The target is an SH3 domain-containing protein from Candidatus Promineifilum, and the sequence used here may be just one domain of it. The site is a patch of loops and strands, rich in aromatic and acidic side chains.

Target sequence: MTTWRAIKPWHVHYADPIRGAAGDRLALGRRDDEYPGWVWATAADGRAGWVPESWLNVEGESGVLLRGYTAAELPLEPGDVVRGELVESGWLWATHESGRDGWAPLDCLIAAHPPVEHP

Starting binder, a nanobody (VHH): DVQLVESGGGLVQAGGSLRVSCAASGRTDSINAMGWFRQAPGKEREFVAAIRWIGGITYYADSVKGRFTISRDSAKNTVYLQMNSLKPEDTAVYYCAAAFGLWAAAVDESGPYDYWGQGTQVTVSS

Predicted complex (target, then binder):
Amino acid sequence: MTTWRAIKPWHVHYADPIRGAAGDRLALGRRDDEYPGWVWATAADGRAGWVPESWLNVEGESGVLLRGYTAAELPLEPGDVVRGELVESGWLWATHESGRDGWAPLDCLIAAHPPVEHP
Amino acid sequence: DVQLVESGGGLVQAGGSLRVSCAASGRTDSINAMGWFRQAPGKEREFVAAIRWIGGITYYADSVKGRFTISRDSAKNTVYLQMNSLKPEDTAVYYCAAAFGLWAAAVDESGPYDYWGQGTQVTVSS
Repeated sequence: MTTWRAIKPWHVHYADPIRGAAGDRLALGRRDDEYPGWVWATAADGRAGWVPESWLNVEGESGVLLRGYTAAELPLEPGDVVRGELVESGWLWATHESGRDGWAPLDCLIAAHPPVEHP
Repeated sequence: DVQLVESGGGLVQAGGSLRVSCAASGRTDSINAMGWFRQAPGKEREFVAAIRWIGGITYYADSVKGRFTISRDSAKNTVYLQMNSLKPEDTAVYYCAAAFGLWAAAVDESGPYDYWGQGTQVTVSS
């Protein structure tokens, strides 16, 4: 698991974007030819947002989530530590030390050595 | 809140060059895209160019490719549009726009922009 340290702040603008569990079916919308790999999606509860296509089993105009997902972003302050390896178009799927999962922009992060093992 | 202020507009002869800029102030640390639109009298607003912060991807309308260059200064939260080989049909009010976070992850000419500037006039004389 790769460790990253924030070198720039990141303020979360959207607090309650699309989320879902593995097996949830989403209605799929538009894609951006200049930014491949993301698709606009709407969940059954009406929440919408961008979802990586690699996280979906795409079935025509819908897709089934292969894993739990949120479009939520991680707030960052310089010095914050996050862990993650999966990168989609400049965004790291990461876990904050507090246990929160979300997307962190790689431009705000620098790769770091793993911390000492926790008890 | 974010404020966008355009500057650098003016009068220039056809074939000339002009550089417009847009400075963002306020809560700017999650801006992920900034772009330029323009509106000529009696016409609809049209996309000109955009740049995405994360990944550094640039977008241009076909009518300006090869003549205009968008760039950014992330230290100043400022985007620039260098306009070369200007034509009378480039005459318009040029508006800056900005989009935030993952919402801007797939920005295109129809993408959601959260904030807009008041515009700067560019006039190209023949």

Residues are numbered sequentially along each chain, not by an antibody scheme. All structures and outcomes here are computed predictions, untested by experiment. Each trial is compared with the parent sequence, meaning the best design so far. The starting nanobody has no reliably modelled binding pose.

What happens with S30L in CDR1 and R52I in CDR2?

Result: Predicted affinity falls. Two polar side chains become hydrophobic, but neither design docks convincingly, so contacts cannot explain the drop.

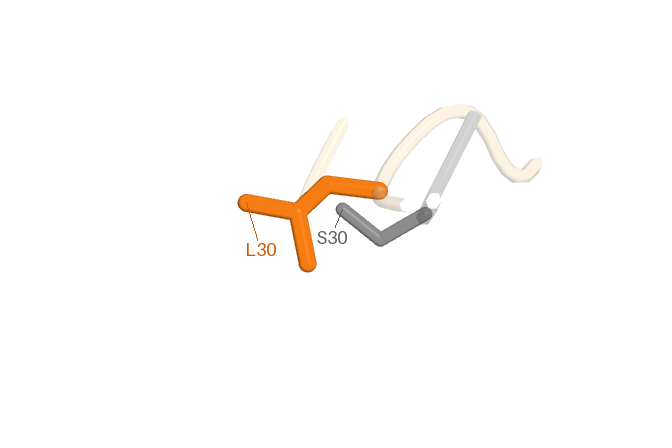
S30L, with the old side chain in gray and the new in orange, and no target residue (blue in these close-ups) near enough to draw. Here and below, any dashes link polar atoms that lie close in one sampled model; the text follows the consensus of the predictions, so the two can differ.

How does S30I fare alone?

Result: Again, predicted affinity falls. The pose stays uncertain with isoleucine in place of serine, leaving the cause unclear.

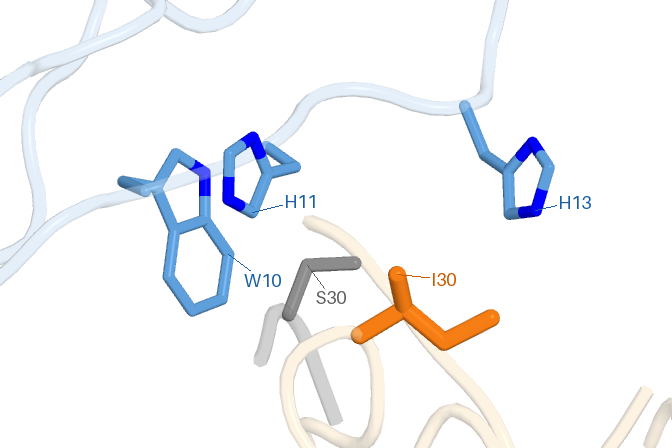
S30I beside target Trp10, His11 and His13.

What if S30I is paired with its CDR1 neighbor D29N?

Result: The pair lowers predicted affinity. Removing the aspartate's charge brings no dependable pose to interpret, and the starting design remains the parent sequence.

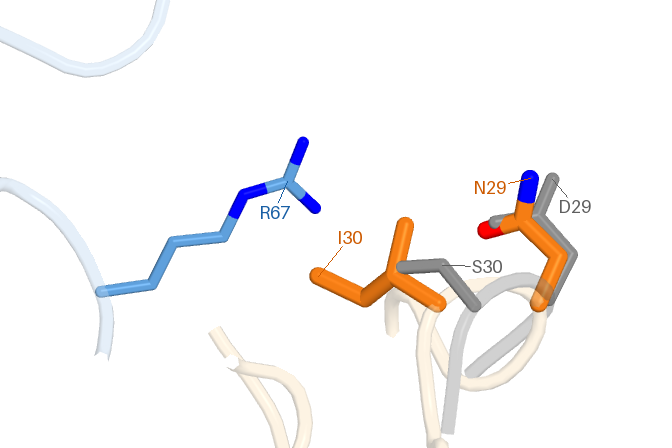
S30I and D29N with target Arg67.

What does D114I do in CDR3?

Result: Predicted affinity rises, and a credible pose emerges. Binder Ile114 packs against target His13 and Tyr14, whose rings probably suit a hydrophobic neighbor better than a carboxylate. The substitution is carried forward.

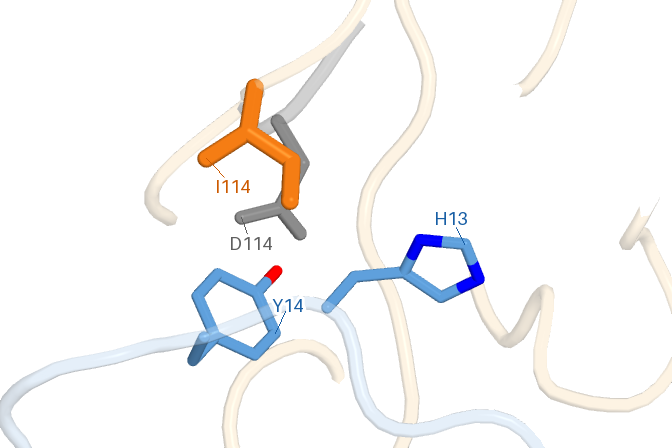
D114I next to target His13 and Tyr14.

How about R27H in CDR1 with I57S in CDR2?

Result: Together they raise predicted affinity, and both are kept. Like the arginine before it, binder His27 rests against target His11 and hydrogen-bonds through its backbone to His13. Binder Ser57 hydrogen-bonds to target Glu34, where isoleucine only packed, and binder Arg52 gains a salt bridge to that glutamate. Better polar partners for the acid may explain the gain, though neither substitution is tested alone.

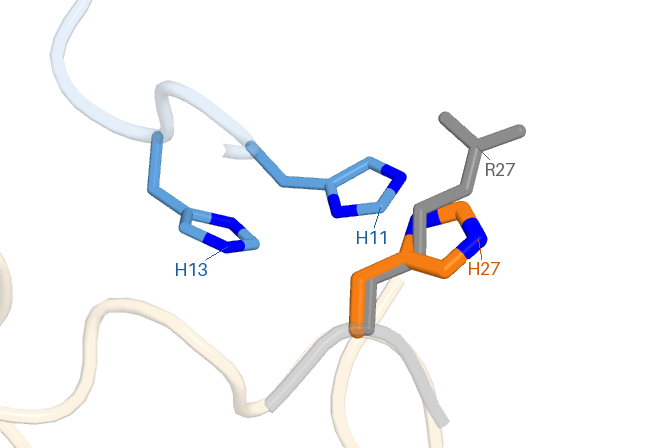
R27H alongside target His11 and His13.

What follows from I54F and S57D, both in CDR2?

Result: Predicted affinity falls. Binder Ile54 grazed target Glu34 and Tyr35, while phenylalanine finds no lasting contact. Binder Asp57 trades serine's hydrogen bond for a negative charge close to Glu34, a likely source of repulsion. Elsewhere, binder Trp103 loses its packing on target Trp40.

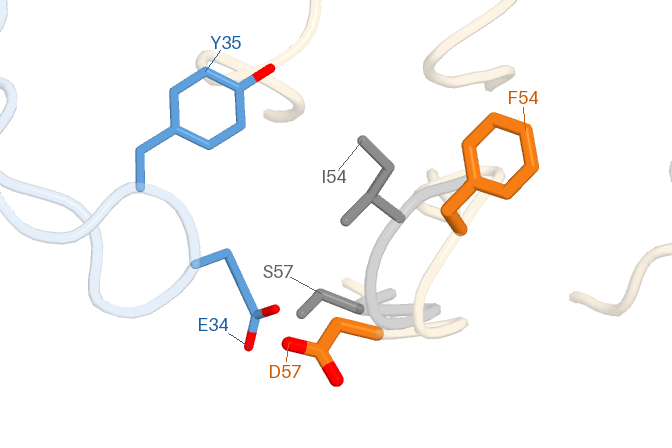
S57D and I54F near target Glu34 and Tyr35.

What is the effect of F100L and Y115F in CDR3?

Result: Predicted affinity falls sharply. Binder Leu100 still packs on target His13 and Tyr14, but lacks phenylalanine's backbone hydrogen bond to Tyr14. Without its hydroxyl, binder Phe115 loses the hydrogen bond and packing with His13 and merely brushes Tyr14. CDR1 also loses contacts with target Trp10 and His11, suggesting that this whole edge loosens despite some new contacts in CDR2.

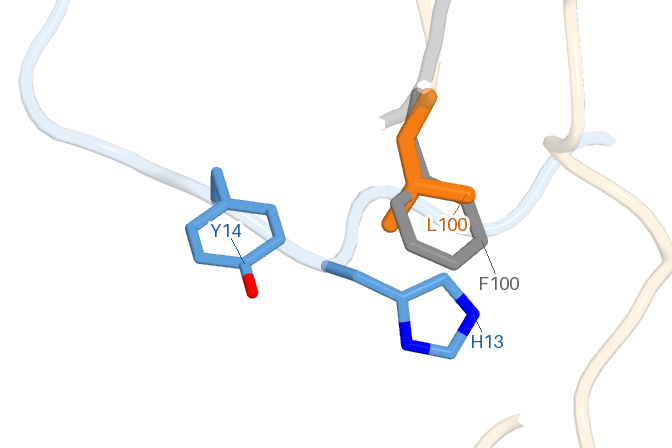
F100L with target His13 and Tyr14.

And if F100L comes with D29L in CDR1?

Result: There is a large fall in predicted affinity, and the pose becomes unreliable. Binder Asp29 packed on target Trp10 and His11 and hydrogen-bonded to both the backbone and side chain of His11. Leucine's side chain cannot make those bonds, though the loss of the Phe100 ring may also matter.

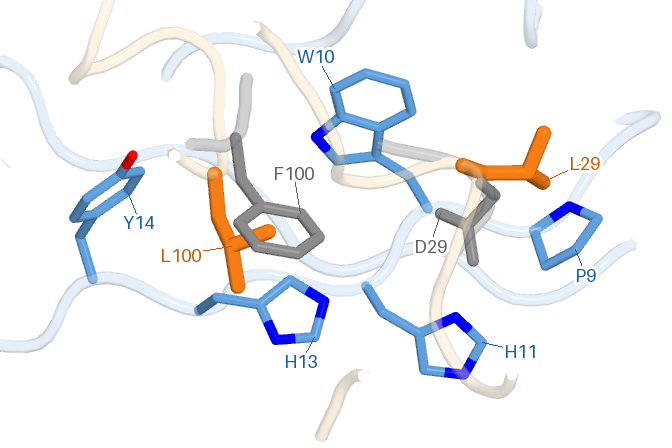
D29L and F100L, overlaid on the earlier pose, with target Pro9, Trp10, His11, His13 and Tyr14.

What comes of changing all three CDRs with H27N, S57L and A99V?

Result: Predicted affinity falls steeply, with no trustworthy pose. The binder gives up the histidine ring against target His11 and the serine hydroxyl bonded to Glu34, and adds bulk where Ala99 skimmed target Tyr14. Any of these could be responsible.

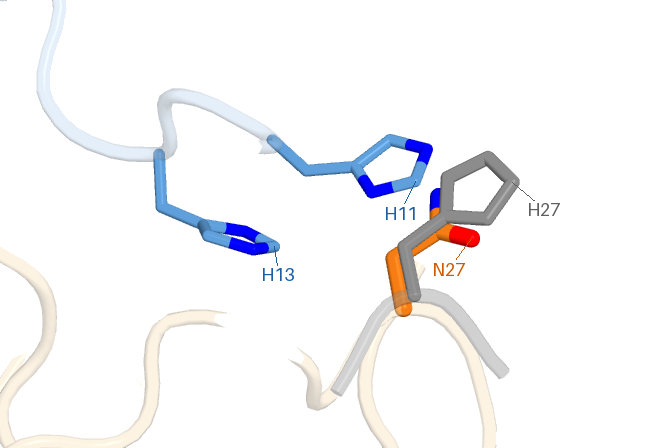
H27N beside target His11 and His13.

How do I54R and G55A in CDR2 fare with A106Y in CDR3?

Result: Predicted affinity rises, and all three join the parent sequence. Binder Arg54 forms a salt bridge with target Asp107, replacing isoleucine's glancing contacts. Binder Tyr106 packs on target Arg30 and Trp40, where alanine hardly reached Arg30. Binder Ala55, like glycine, only brushes target Glu34. The charge pair and the aromatic packing are plausible contributors, but their shares are unknown.

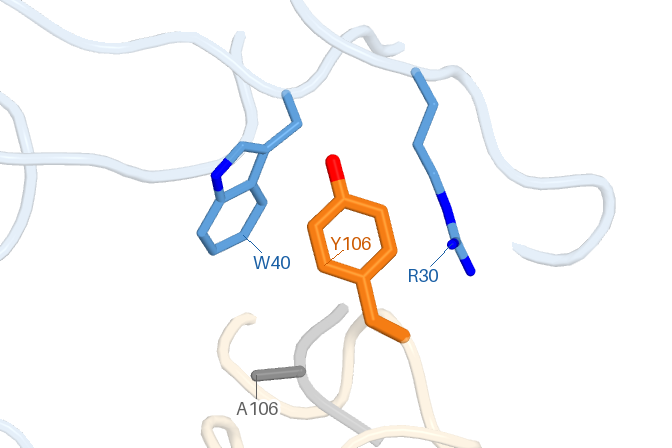
A106Y with target Arg30 and Trp40.

What does A99K do by itself in CDR3?

Result: This single substitution sends predicted affinity far down. Binder Ala99 lightly touched target Tyr14, and lysine makes no consistent target contact. So small a contact loss hardly explains the fall; perhaps a long, charged side chain disturbs the base of the loop.

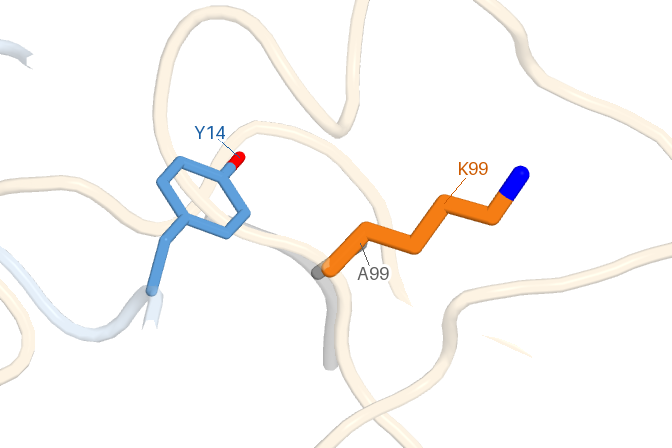
A99K near target Tyr14.

What about reverting with H27R in CDR1 while adding A104H in CDR3?

Result: Predicted affinity falls. Binder Arg27 keeps the same contacts with target His11 and His13, and binder His104 packs on target Tyr35, which alanine only grazed. The contacts do not account for this outcome.

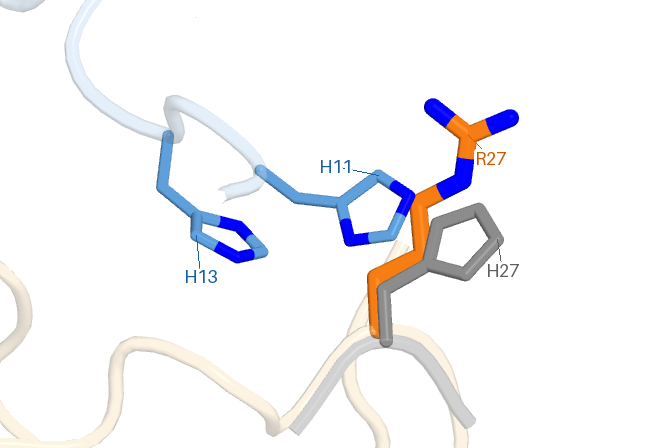
H27R next to target His11 and His13.

How does CDR3 respond to A104P and Y106G?

Result: The two lower predicted affinity. Binder Pro104 gains packing on target Trp40 and Trp50, but Gly106 gives up tyrosine's packing on Arg30 and Trp40, leaving only a faint touch on Arg30. Losing the ring may outweigh the gain, or proline may constrain the loop unfavorably.

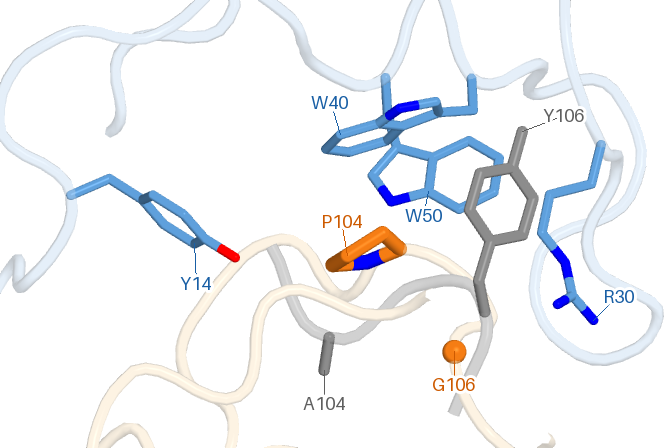
A104P and Y106G among target Tyr14, Arg30, Trp40 and Trp50.

What happens with F100V, A104S and Y115F, all in CDR3?

Result: Predicted affinity falls a long way. Binder Val100 and Phe115 still pack on target His13, but the tyrosine's hydrogen bond is gone. Binder Ser104 adds a backbone hydrogen bond to target Trp50, while binder Leu102 and Ala105 lose packing on target Tyr35 and Trp50, respectively. Every variant replacing Phe100 or Tyr115 has a far lower predicted affinity, although neither is ever changed alone.

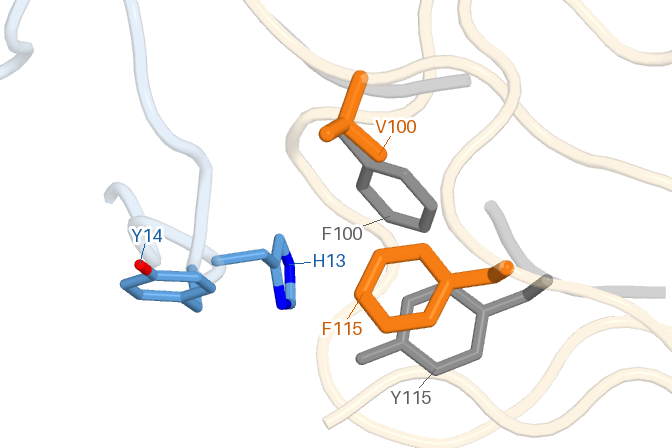
F100V and Y115F with target His13 and Tyr14.

What do A105G and S110E do in CDR3?

Result: Predicted affinity rises, and both are kept. Binder Gly105 only skims target Trp40 and Trp50, where alanine packed, and position 110 has no steady target contact before or after. Binder Trp103 also loses packing on target Trp40 and Ala48. The gains lie elsewhere: binder Asn32 packs on target Glu34, Arg52 packs on target Asp32, and the Arg54 backbone hydrogen-bonds to Glu34. Glycine's flexibility may let the nanobody settle differently, but the substitutions' effects cannot be separated.

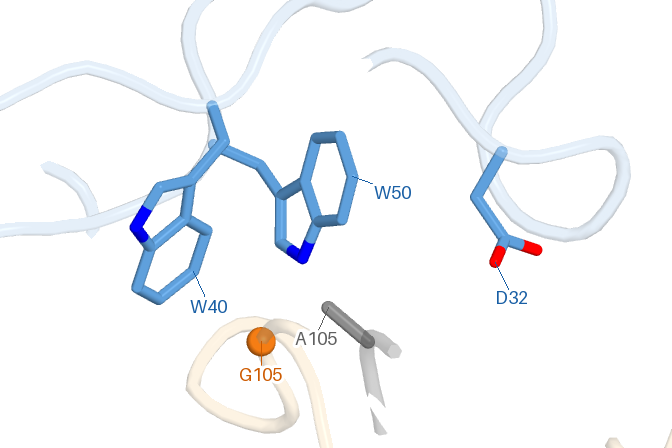
A105G with target Asp32, Trp40 and Trp50.

This design is the best overall, with a confidently modelled interface and a predicted affinity far above the start. It carries R27H, I54R, G55A, I57S, A105G, A106Y, S110E and D114I.

Final sequence: DVQLVESGGGLVQAGGSLRVSCAASGHTDSINAMGWFRQAPGKEREFVAAIRWRAGSTYYADSVKGRFTISRDSAKNTVYLQMNSLKPEDTAVYYCAAAFGLWAGYVDEEGPYIYWGQGTQVTVSS

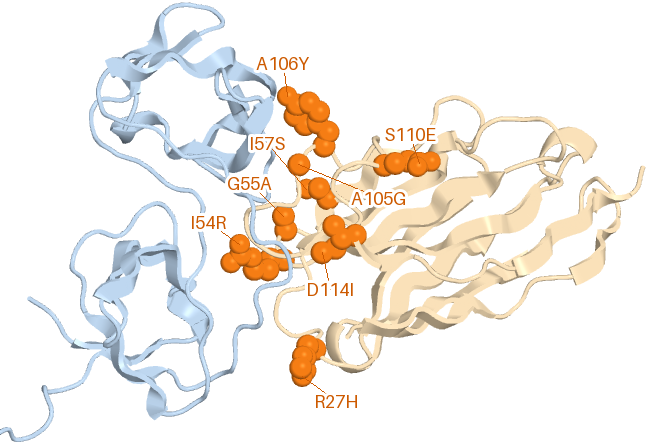
The final complex, with the target in pale blue, the binder in pale orange and the side chains that differ from the start as orange spheres.

So what does this target want? Along its stretch from Pro9 to Tyr14, the predictions favor a mix of packing and hydrogen bonds. Binder His27, Asp29 and Ser30 engage target His11, while binder Phe100, Ile114 and Tyr115 gather around His13. Hydrophobic Ile114 is the one gain traced to a single substitution.

At the target's acidic residues, the predictions favor positive charges and hydroxyls. In the final model, binder Arg52 pairs with target Asp32 and Arg54 with Asp107, while binder Ser57 and Tyr59 hydrogen-bond to Asp33 and Asp32, respectively.

The target's aromatic surface takes large nonpolar side chains from CDR3. Binder Leu102 sits among target Tyr35, Trp38, Trp91 and Trp103, and the binder's own Trp103 lies along target Tyr14 to Pro17, though neither position is varied. Binder Tyr106 covers target Arg30 and Trp40, and binder Asp108 and Glu109 form salt bridges with that arginine.

The predictions favor keeping binder positions 99, 104 and 105 small. They argue against lysine at 99, isoleucine at 30 and, with less certainty because these came in combinations, an acid at 57, a smaller aliphatic side chain at 100, and removing the hydrogen-bonding groups at 29 or 115.